# Designing a Nanobody Against a DUF6894 Domain-Containing Protein

The target is a DUF6894 domain-containing protein from Alphaproteobacteria: MAHFYFHIRREETLFEDRRGGEFPDVEAVWVWAESDARAMIREGQISGPVEAWWTEICDTTGGLVATLPFVGVLN

The starting binder is a nanobody, numbered sequentially along its chain: QVQLQESGGGLVQAGDSLRLSCAASGRTSSILTMGWFRQAPGKEREFVAASGASTYYADSVKGRFTISRNNAKNTVYLQMNSLKPEDTAVYYCVASEFELVQLYYAPSAYDYWGQGTQVTVSS

Predicted structure:
Amino acid sequence: MAHFYFHIRREETLFEDRRGGEFPDVEAVWVWAESDARAMIREGQISGPVEAWWTEICDTTGGLVATLPFVGVLN
Amino acid sequence: QVQLQESGGGLVQAGDSLRLSCAASGRTSSILTMGWFRQAPGKEREFVAASGASTYYADSVKGRFTISRNNAKNTVYLQMNSLKPEDTAVYYCVASEFELVQLYYAPSAYDYWGQGTQVTVSS
């Protein structure tokens, strides 16, 4: 199990995830990040163009692990 | 939803060069990282190289292998120079819809895998 944070970014503005979550492997992290981004779009929690939004996935040291653009989760 | 197809494998002699290609098809617009892993018989899958926001190489191949990418064709290449018998393996093309900064060396970071192409380097 490893802990990751899923910060949301709109251009230069950071919406910090202070809680994060525990995950058994990297696949679980990817699945959750995709599901979370889709839910935010579906529930109207983003404003402006979807191209301006992405998730920054960080480890417990604050190191950037990966990014996921919101446009990448659209059907 | 993404299919990866490797080509270019074969039998060569030590010191030779070989170029692998991998074409992606399907929902390729979501692919941000592409790369290569290899697996020799009886061994674990081993990271070779990846291309996304940056270019990453395993220490064992630095200076000999070069990854390159043609995004318009959704194709990644692996140029393998100065091949050694220890490079003998099945080479797998991999892809992720995440832009990887860390964990690019972990097989679990990649959702899409090709069928593999055999590279055999004889002395």
């Amino acid at each position: 199990m490893a802990h990751f944070y899923f910060h949301i970014r709109r251009e230069e503005t950071l919406f910090e995830d202070r809680r994060g979550g525990e995950f058994p492997d990297v696949e679980a992290v990817w699945v959750w990040a995709e599901s979370d981004a889709r839910a935010m779009i579906r529930e109207g929690q983003i404003s402006g163009p979807v191209e301006a939004w992405w998730t920054e996935i960080c480890d417990t040291t604050g190191g950037l692990v990966a990014t996921l653009p919101f446009v990448g989760v659209l059907n | 939803q993404v299919q990866l197809q490797e080509s270019g494998g074969g039998l060569v002699q030590a010191g030779d060069s070989l170029r692998l290609s991998c074409a992606a098809s399907g929902r390729t617009s979501s692919i941000l990282t592409m790369g290569w892993f290899r697996q020799a018989p009886g061994k674990e899958r081993e990271f070779v190289a990846a291309s996304g926001a940056s270019t990453y190489y395993a220490d064992s191949v630095k200076g000999r292998f070069t990854i390159s990418r043609n995004n318009a064709k959704n194709t990644v290449y692996l140029q393998m120079n100065s091949l050694k018998p220890e490079d003998t393996a099945v080479y797998y093309c991999v892809a992720s819809e995440f832009e990887l900064v860390q964990l690019y060396y972990a097989p679990s970071a990649y959702d899409y895998w090709g069928q593999g192409t055999q590279v055999t380097v004889s002395s």

All structures here are computed, and every effect on binding is a prediction drawn from them, not a measurement.

## Mutant 1: E97K

All told, the E97K mutant is predicted to bind more strongly than the starting design. In the binder's CDR3 loop, Glu97 sits near the target's Glu34, pairing two negative charges. Lysine forms a salt bridge instead, and the binder's Asp111 also loses its unfavorable proximity to Glu34 in this model. Trading repulsion for attraction probably explains the gain. This mutant becomes the baseline, the design to which the next substitution is made.

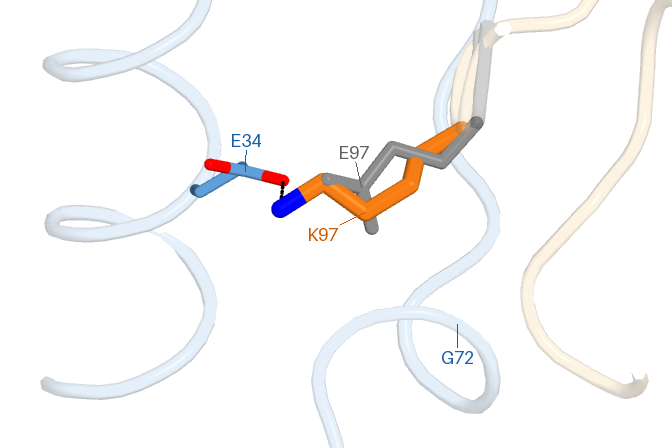
E97K with target Glu34 and Gly72; in the close-ups, the old side chain is gray, the new one orange and target residues blue. These views use one predicted model apiece and draw its polar contacts as dashes; the text counts only contacts that most of the models share.

## Mutant 2: E99L

In a word, the prediction for E99L is "better." This CDR3 position hydrogen-bonds to the target's Thr67, backbone to backbone, with either side chain, so the contacts do not explain the gain. Removing a negative charge may help against an acidic target. Leu99 joins the baseline.

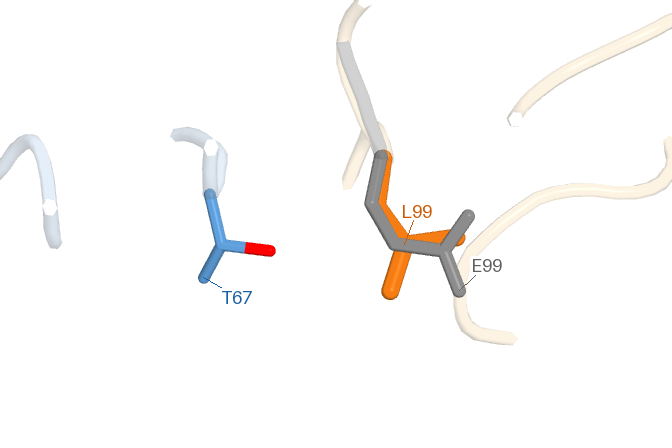
E99L with target Thr67.

## Mutant 3: F98L

F98L signals a possible large loss of predicted affinity. Phe98, in CDR3, nestles between the target's helix residues Trp30, Ala33 and Glu34 and its strand residues Ile57, Ala66 and Leu68. With leucine, the complex cannot be modeled reliably. We infer that the pocket needs the size and flat shape of the ring as well as its hydrophobicity. Phe98 stays.

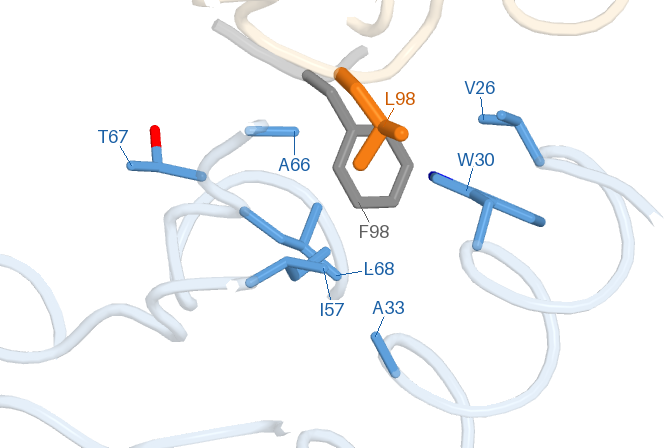
F98L with target Val26, Trp30, Ala33, Ile57, Ala66, Thr67 and Leu68.

## Mutant 4: A106E

The binder with A106E is a stronger predicted hit than the baseline. Neither alanine nor glutamate at this CDR3 position makes lasting contact with the target, so the interface offers no explanation. Since the substitution adds a negative charge, it also warns us against judging by net charge alone. Glu106 is carried forward.

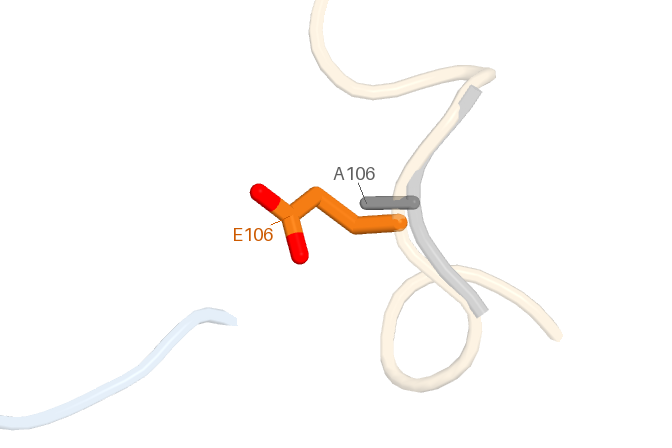
A106E, with no target residue near enough to draw.

## Mutant 5: V101Y

As a variant of the baseline, V101Y is expected to be a stronger binder. Val101, in CDR3, lies against the target's Leu64 and Val65 and shares a backbone hydrogen bond with Val65. Tyrosine preserves all of this and also reaches target Ala66, so its broad ring plausibly covers more of this nonpolar surface. The baseline now includes Tyr101.

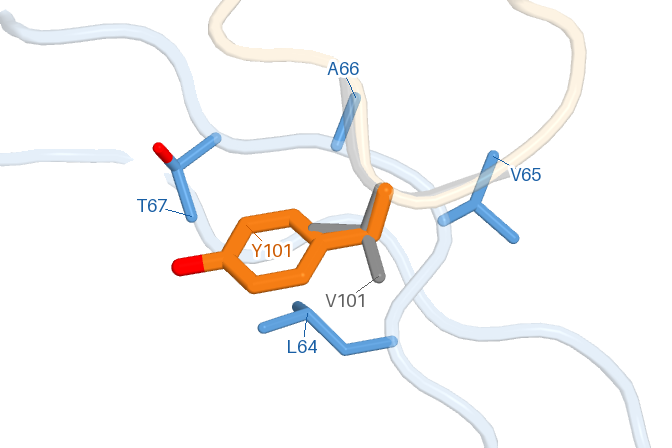
V101Y with target Leu64, Val65, Ala66 and Thr67.

## Mutant 6: L100G

When we assess L100G, the modeled binder falls far short of the baseline. Leu100, in CDR3, rests on the target's Trp30, whereas glycine leaves that ring and only grazes target Val65. The likely cost is lost hydrophobic packing, perhaps compounded by a more flexible loop. We keep Leu100.

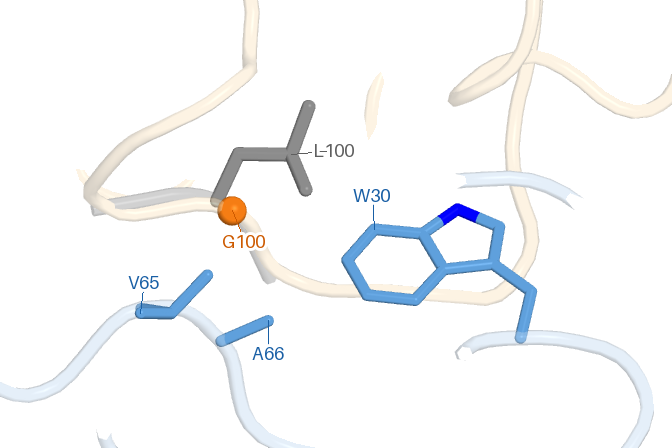
L100G with target Trp30, Val65 and Ala66.

## Mutant 7: Q102L

Overall, the Q102L mutant is predicted to bind more weakly. Gln102, in CDR3, packs against the target's Val65 and pairs with its backbone, and leucine does both. Only glutamine, however, can use its side chain to hydrogen-bond to the backbone of target Leu64. That lost bond is the likeliest cause, although the binder's Ala109 also stops packing against target Trp30. Gln102 is retained.

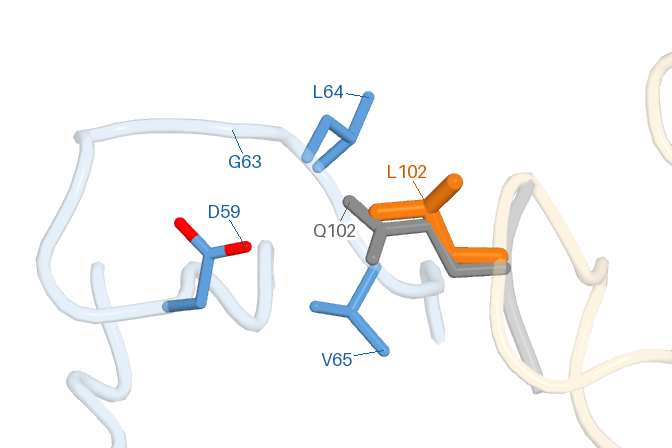
Q102L with target Asp59, Gly63, Leu64 and Val65.

## Mutant 8: Y101L

The one-word forecast for Y101L is "worse." Like tyrosine, leucine touches the target's Leu64, Val65 and Ala66 and keeps the backbone bond to Val65, while the binder's Ala109 loses its packing on target Trp30. The contacts at position 101 thus leave the difference unexplained. Since tyrosine also does better than valine, a flat ring may simply fit best. Tyr101 stays.

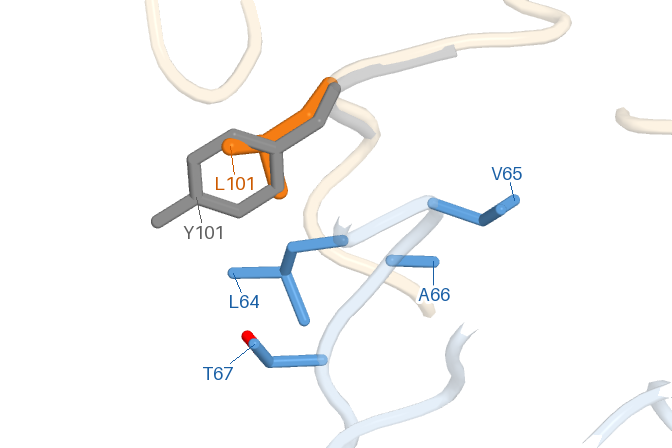
Y101L with target Leu64, Val65, Ala66 and Thr67.

## Mutant 9: K97Y

For K97Y, the models flag a possible steep drop in affinity. The binder's Lys97 forms a salt bridge with the target's Glu34, despite lying near the positive target Arg38. Tyrosine yields no dependable binding arrangement. It cannot supply the charge, and its rigid bulk may fit poorly where both lysine and glutamate find room. The baseline keeps Lys97.

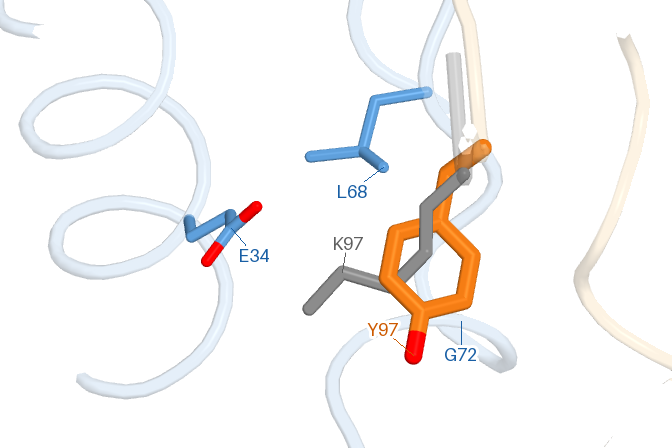
K97Y laid onto the earlier design's pose, with target Glu34, Leu68 and Gly72.

## Mutant 10: F98E

With F98E, the binder is a far weaker predicted hit than the baseline. The packing of Phe98 between the target's helix and strands gives way to a complex too uncertain to interpret. Glutamate would bring a negative charge into a largely nonpolar pocket beside target Glu34. As with leucine, the missing ring may be costly in itself. Phe98 remains.

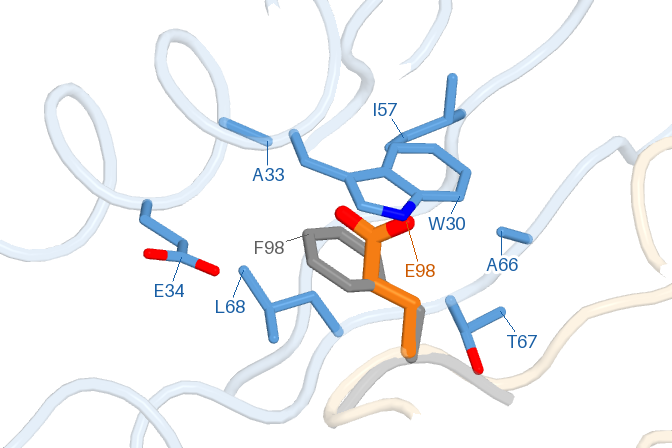
F98E laid onto the earlier design's pose, with target Trp30, Ala33, Glu34, Ile57, Ala66, Thr67 and Leu68.

## Mutant 11: L103Y

As a variant of the baseline, L103Y is expected to bind about equally well. Leu103, in CDR3, contacts the target's Val26 and Val65. Tyrosine keeps both and adds target Phe4, while the binder's Gln102 gains a hydrogen bond to target Asp59. There is evidently room for a ring, but extra contacts do not guarantee a better design. We stay with Leu103.

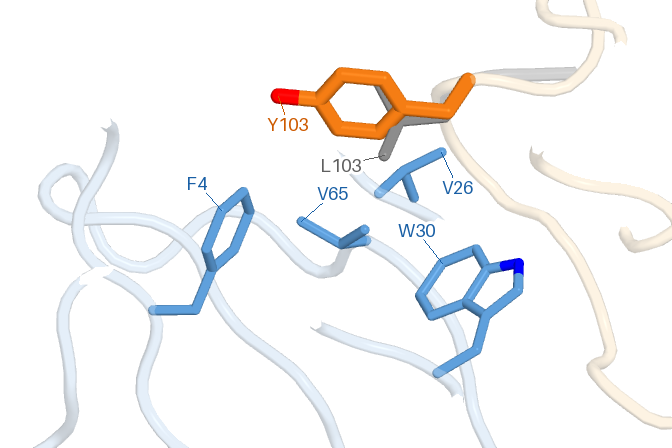
L103Y with target Phe4, Val26, Trp30 and Val65.

## Mutant 12: L103T

Assessing L103T, we find a binder predicted to perform far below the baseline. Threonine still touches the target's Val65 but no longer reaches target Val26. It is probably too short and polar to span this hydrophobic patch as leucine and tyrosine do. The substitution is dropped.

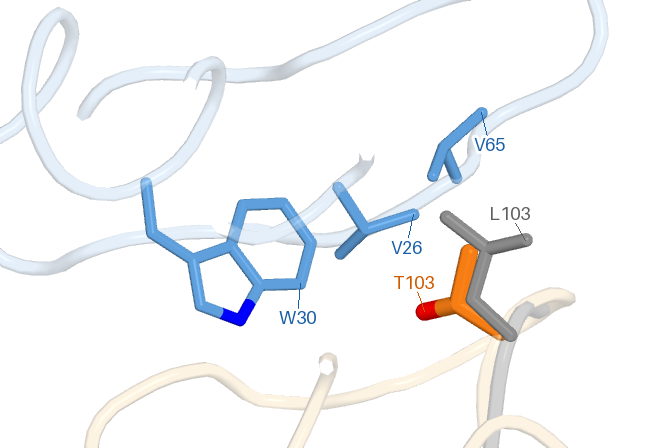
L103T with target Val26, Trp30 and Val65.

## Mutant 13: Y101G

All told, the Y101G mutant is computed to bind much more weakly. The binder's Tyr101 covers the target's Leu64, Val65 and Ala66, and without that side chain no convincing complex emerges. Glycine could in principle keep the backbone bond to Val65, but it offers no side-chain packing and probably loosens the loop. Tyr101 is kept.

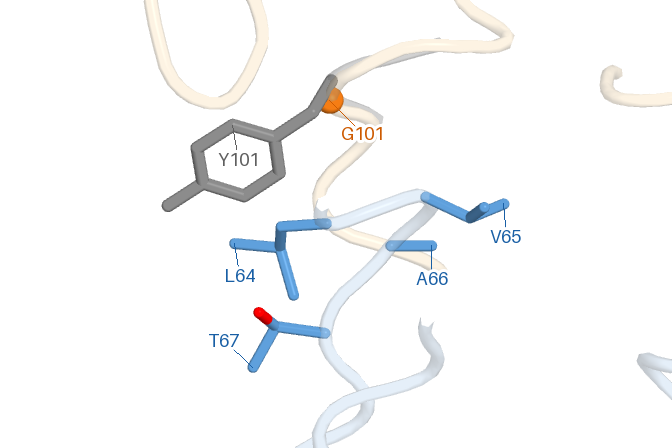
Y101G with target Leu64, Val65, Ala66 and Thr67.

## Mutant 14: L100F

Summed up in a word, the predicted effect of L100F is neutral. Phenylalanine rests on the target's Trp30, as leucine does. The binder's Lys97 picks up packing with target Glu34 and Leu68, and its Ala109 with target Val26, without a net benefit. Taken with the glycine mutant, this suggests that position 100 needs hydrophobic bulk but is flexible about shape. Leu100 stays.

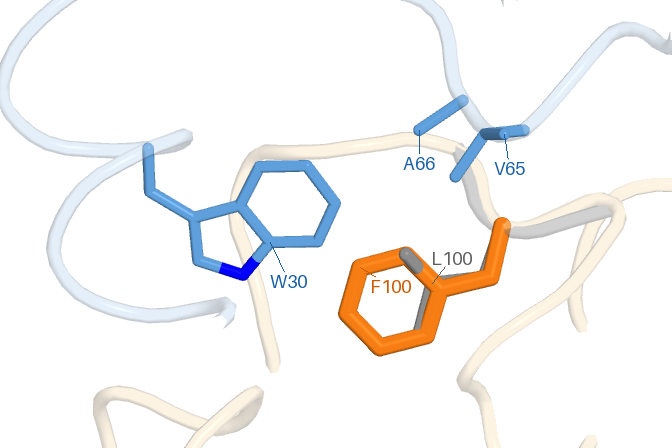
L100F with target Trp30, Val65 and Ala66.

## Mutant 15: L103I

L103I raises a flag for a possible loss of predicted affinity. Isoleucine retains leucine's contacts with the target's Val26 and Val65 and adds target Trp30, but the binder's Ala109 stops packing on that tryptophan. Isoleucine branches next to the backbone, unlike leucine and tyrosine, and that shape may fit less well. The baseline is unchanged.

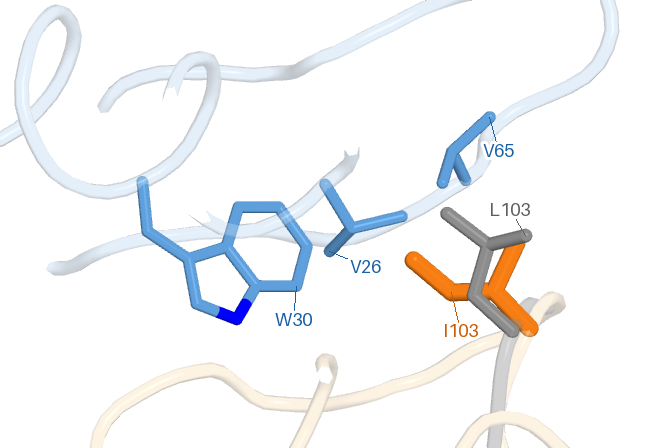
L103I with target Val26, Trp30 and Val65.

## Mutant 16: A109Y

The binder carrying A109Y is a much weaker predicted hit than the baseline. Ala109, in CDR3, tucks against the target's Trp30 and hydrogen-bonds to it through the binder's backbone. Tyrosine leaves the binder without a credible placement, presumably because a large ring crowds this close approach. We keep Ala109.

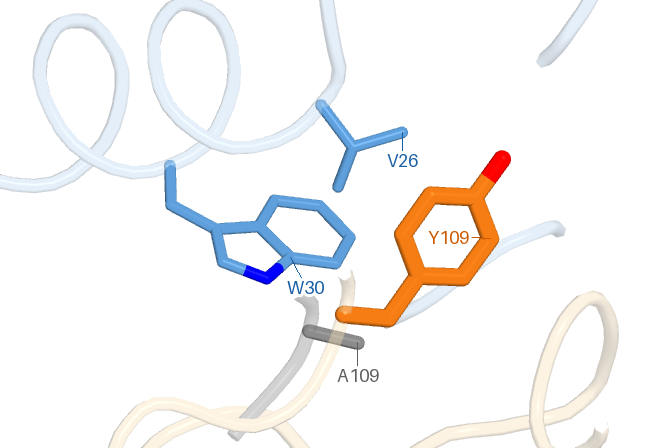
A109Y with target Val26 and Trp30.

## Mutant 17: S30Y

Relative to the baseline, S30Y is expected to be about as effective a binder. The binder's Ser30, in CDR1, only brushes the target's Gly72, while tyrosine packs against target Val71 and Gly72. This peripheral contact seems to add little, and the substitution is not adopted.

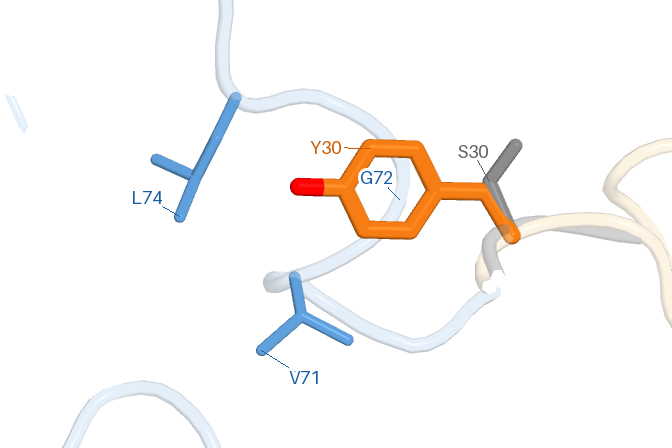
S30Y with target Val71, Gly72 and Leu74.

## Mutant 18: L103S

On assessment, L103S gives a modeled binder that greatly underperforms the baseline. Serine gives up the target's Val26 and Val65 and touches target Trp30 instead. The binder's Tyr101 gains contact with target Thr67, which does not make up the loss. As with threonine, a small polar side chain appears unable to cover the patch. Leu103 remains.

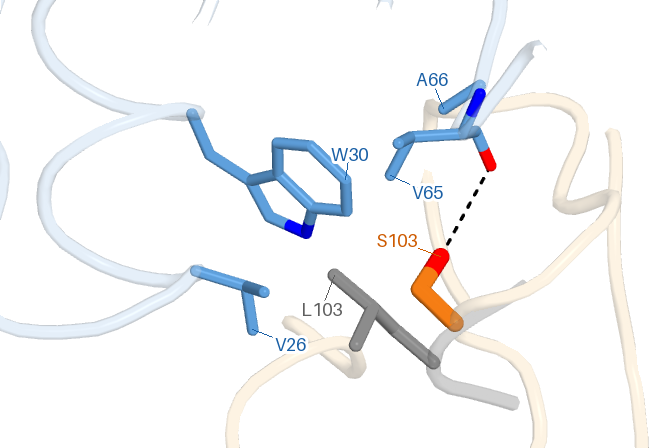
L103S with target Val26, Trp30, Val65 and Ala66.

## The Final Design

The best design is E97K/E99L/V101Y/A106E, which has a confidently modeled interface and is predicted to bind far better than the start.

Its sequence is: QVQLQESGGGLVQAGDSLRLSCAASGRTSSILTMGWFRQAPGKEREFVAASGASTYYADSVKGRFTISRNNAKNTVYLQMNSLKPEDTAVYYCVASKFLLYQLYYEPSAYDYWGQGTQVTVSS

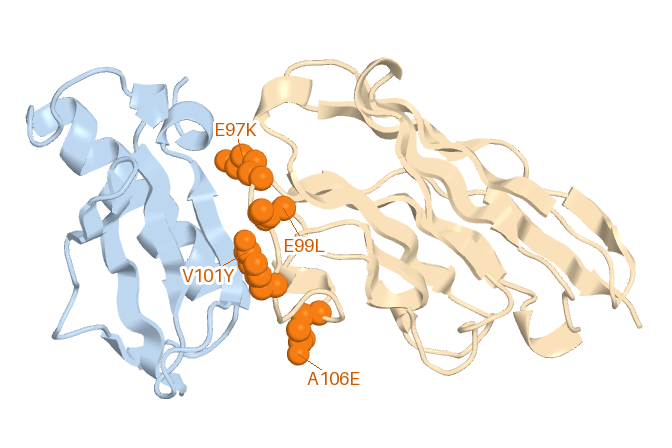
The whole final complex, with the target pale blue, the binder pale orange and the side chains that differ from the start as orange spheres.

## What This Target Wants

The predictions favor a CDR3 that pairs its backbone with the target's Val65 and Thr67 while covering the nonpolar surface around target Trp30. CDR1 contributes at the edge, with binder Leu32 against target Pro69 and binder Arg27 bonded to the backbone of target Leu74.

On the binder, the models favor phenylalanine at 98 to fill the pocket, leucine or phenylalanine at 100, tyrosine at 101, and leucine or tyrosine at 103 to span target Val26 and Val65. They also favor a positive lysine at 97 opposite target Glu34, a hydrogen-bonding glutamine at 102 and a small alanine at 109. Leu99 and Glu106 help for reasons the contacts do not reveal.

The predictions argue against losing the ring at 98, glycine at 100 or 101, and short polar or beta-branched residues at 103. They likewise disfavor glutamate or tyrosine at 97, leucine at 102 and a bulky ring at 109.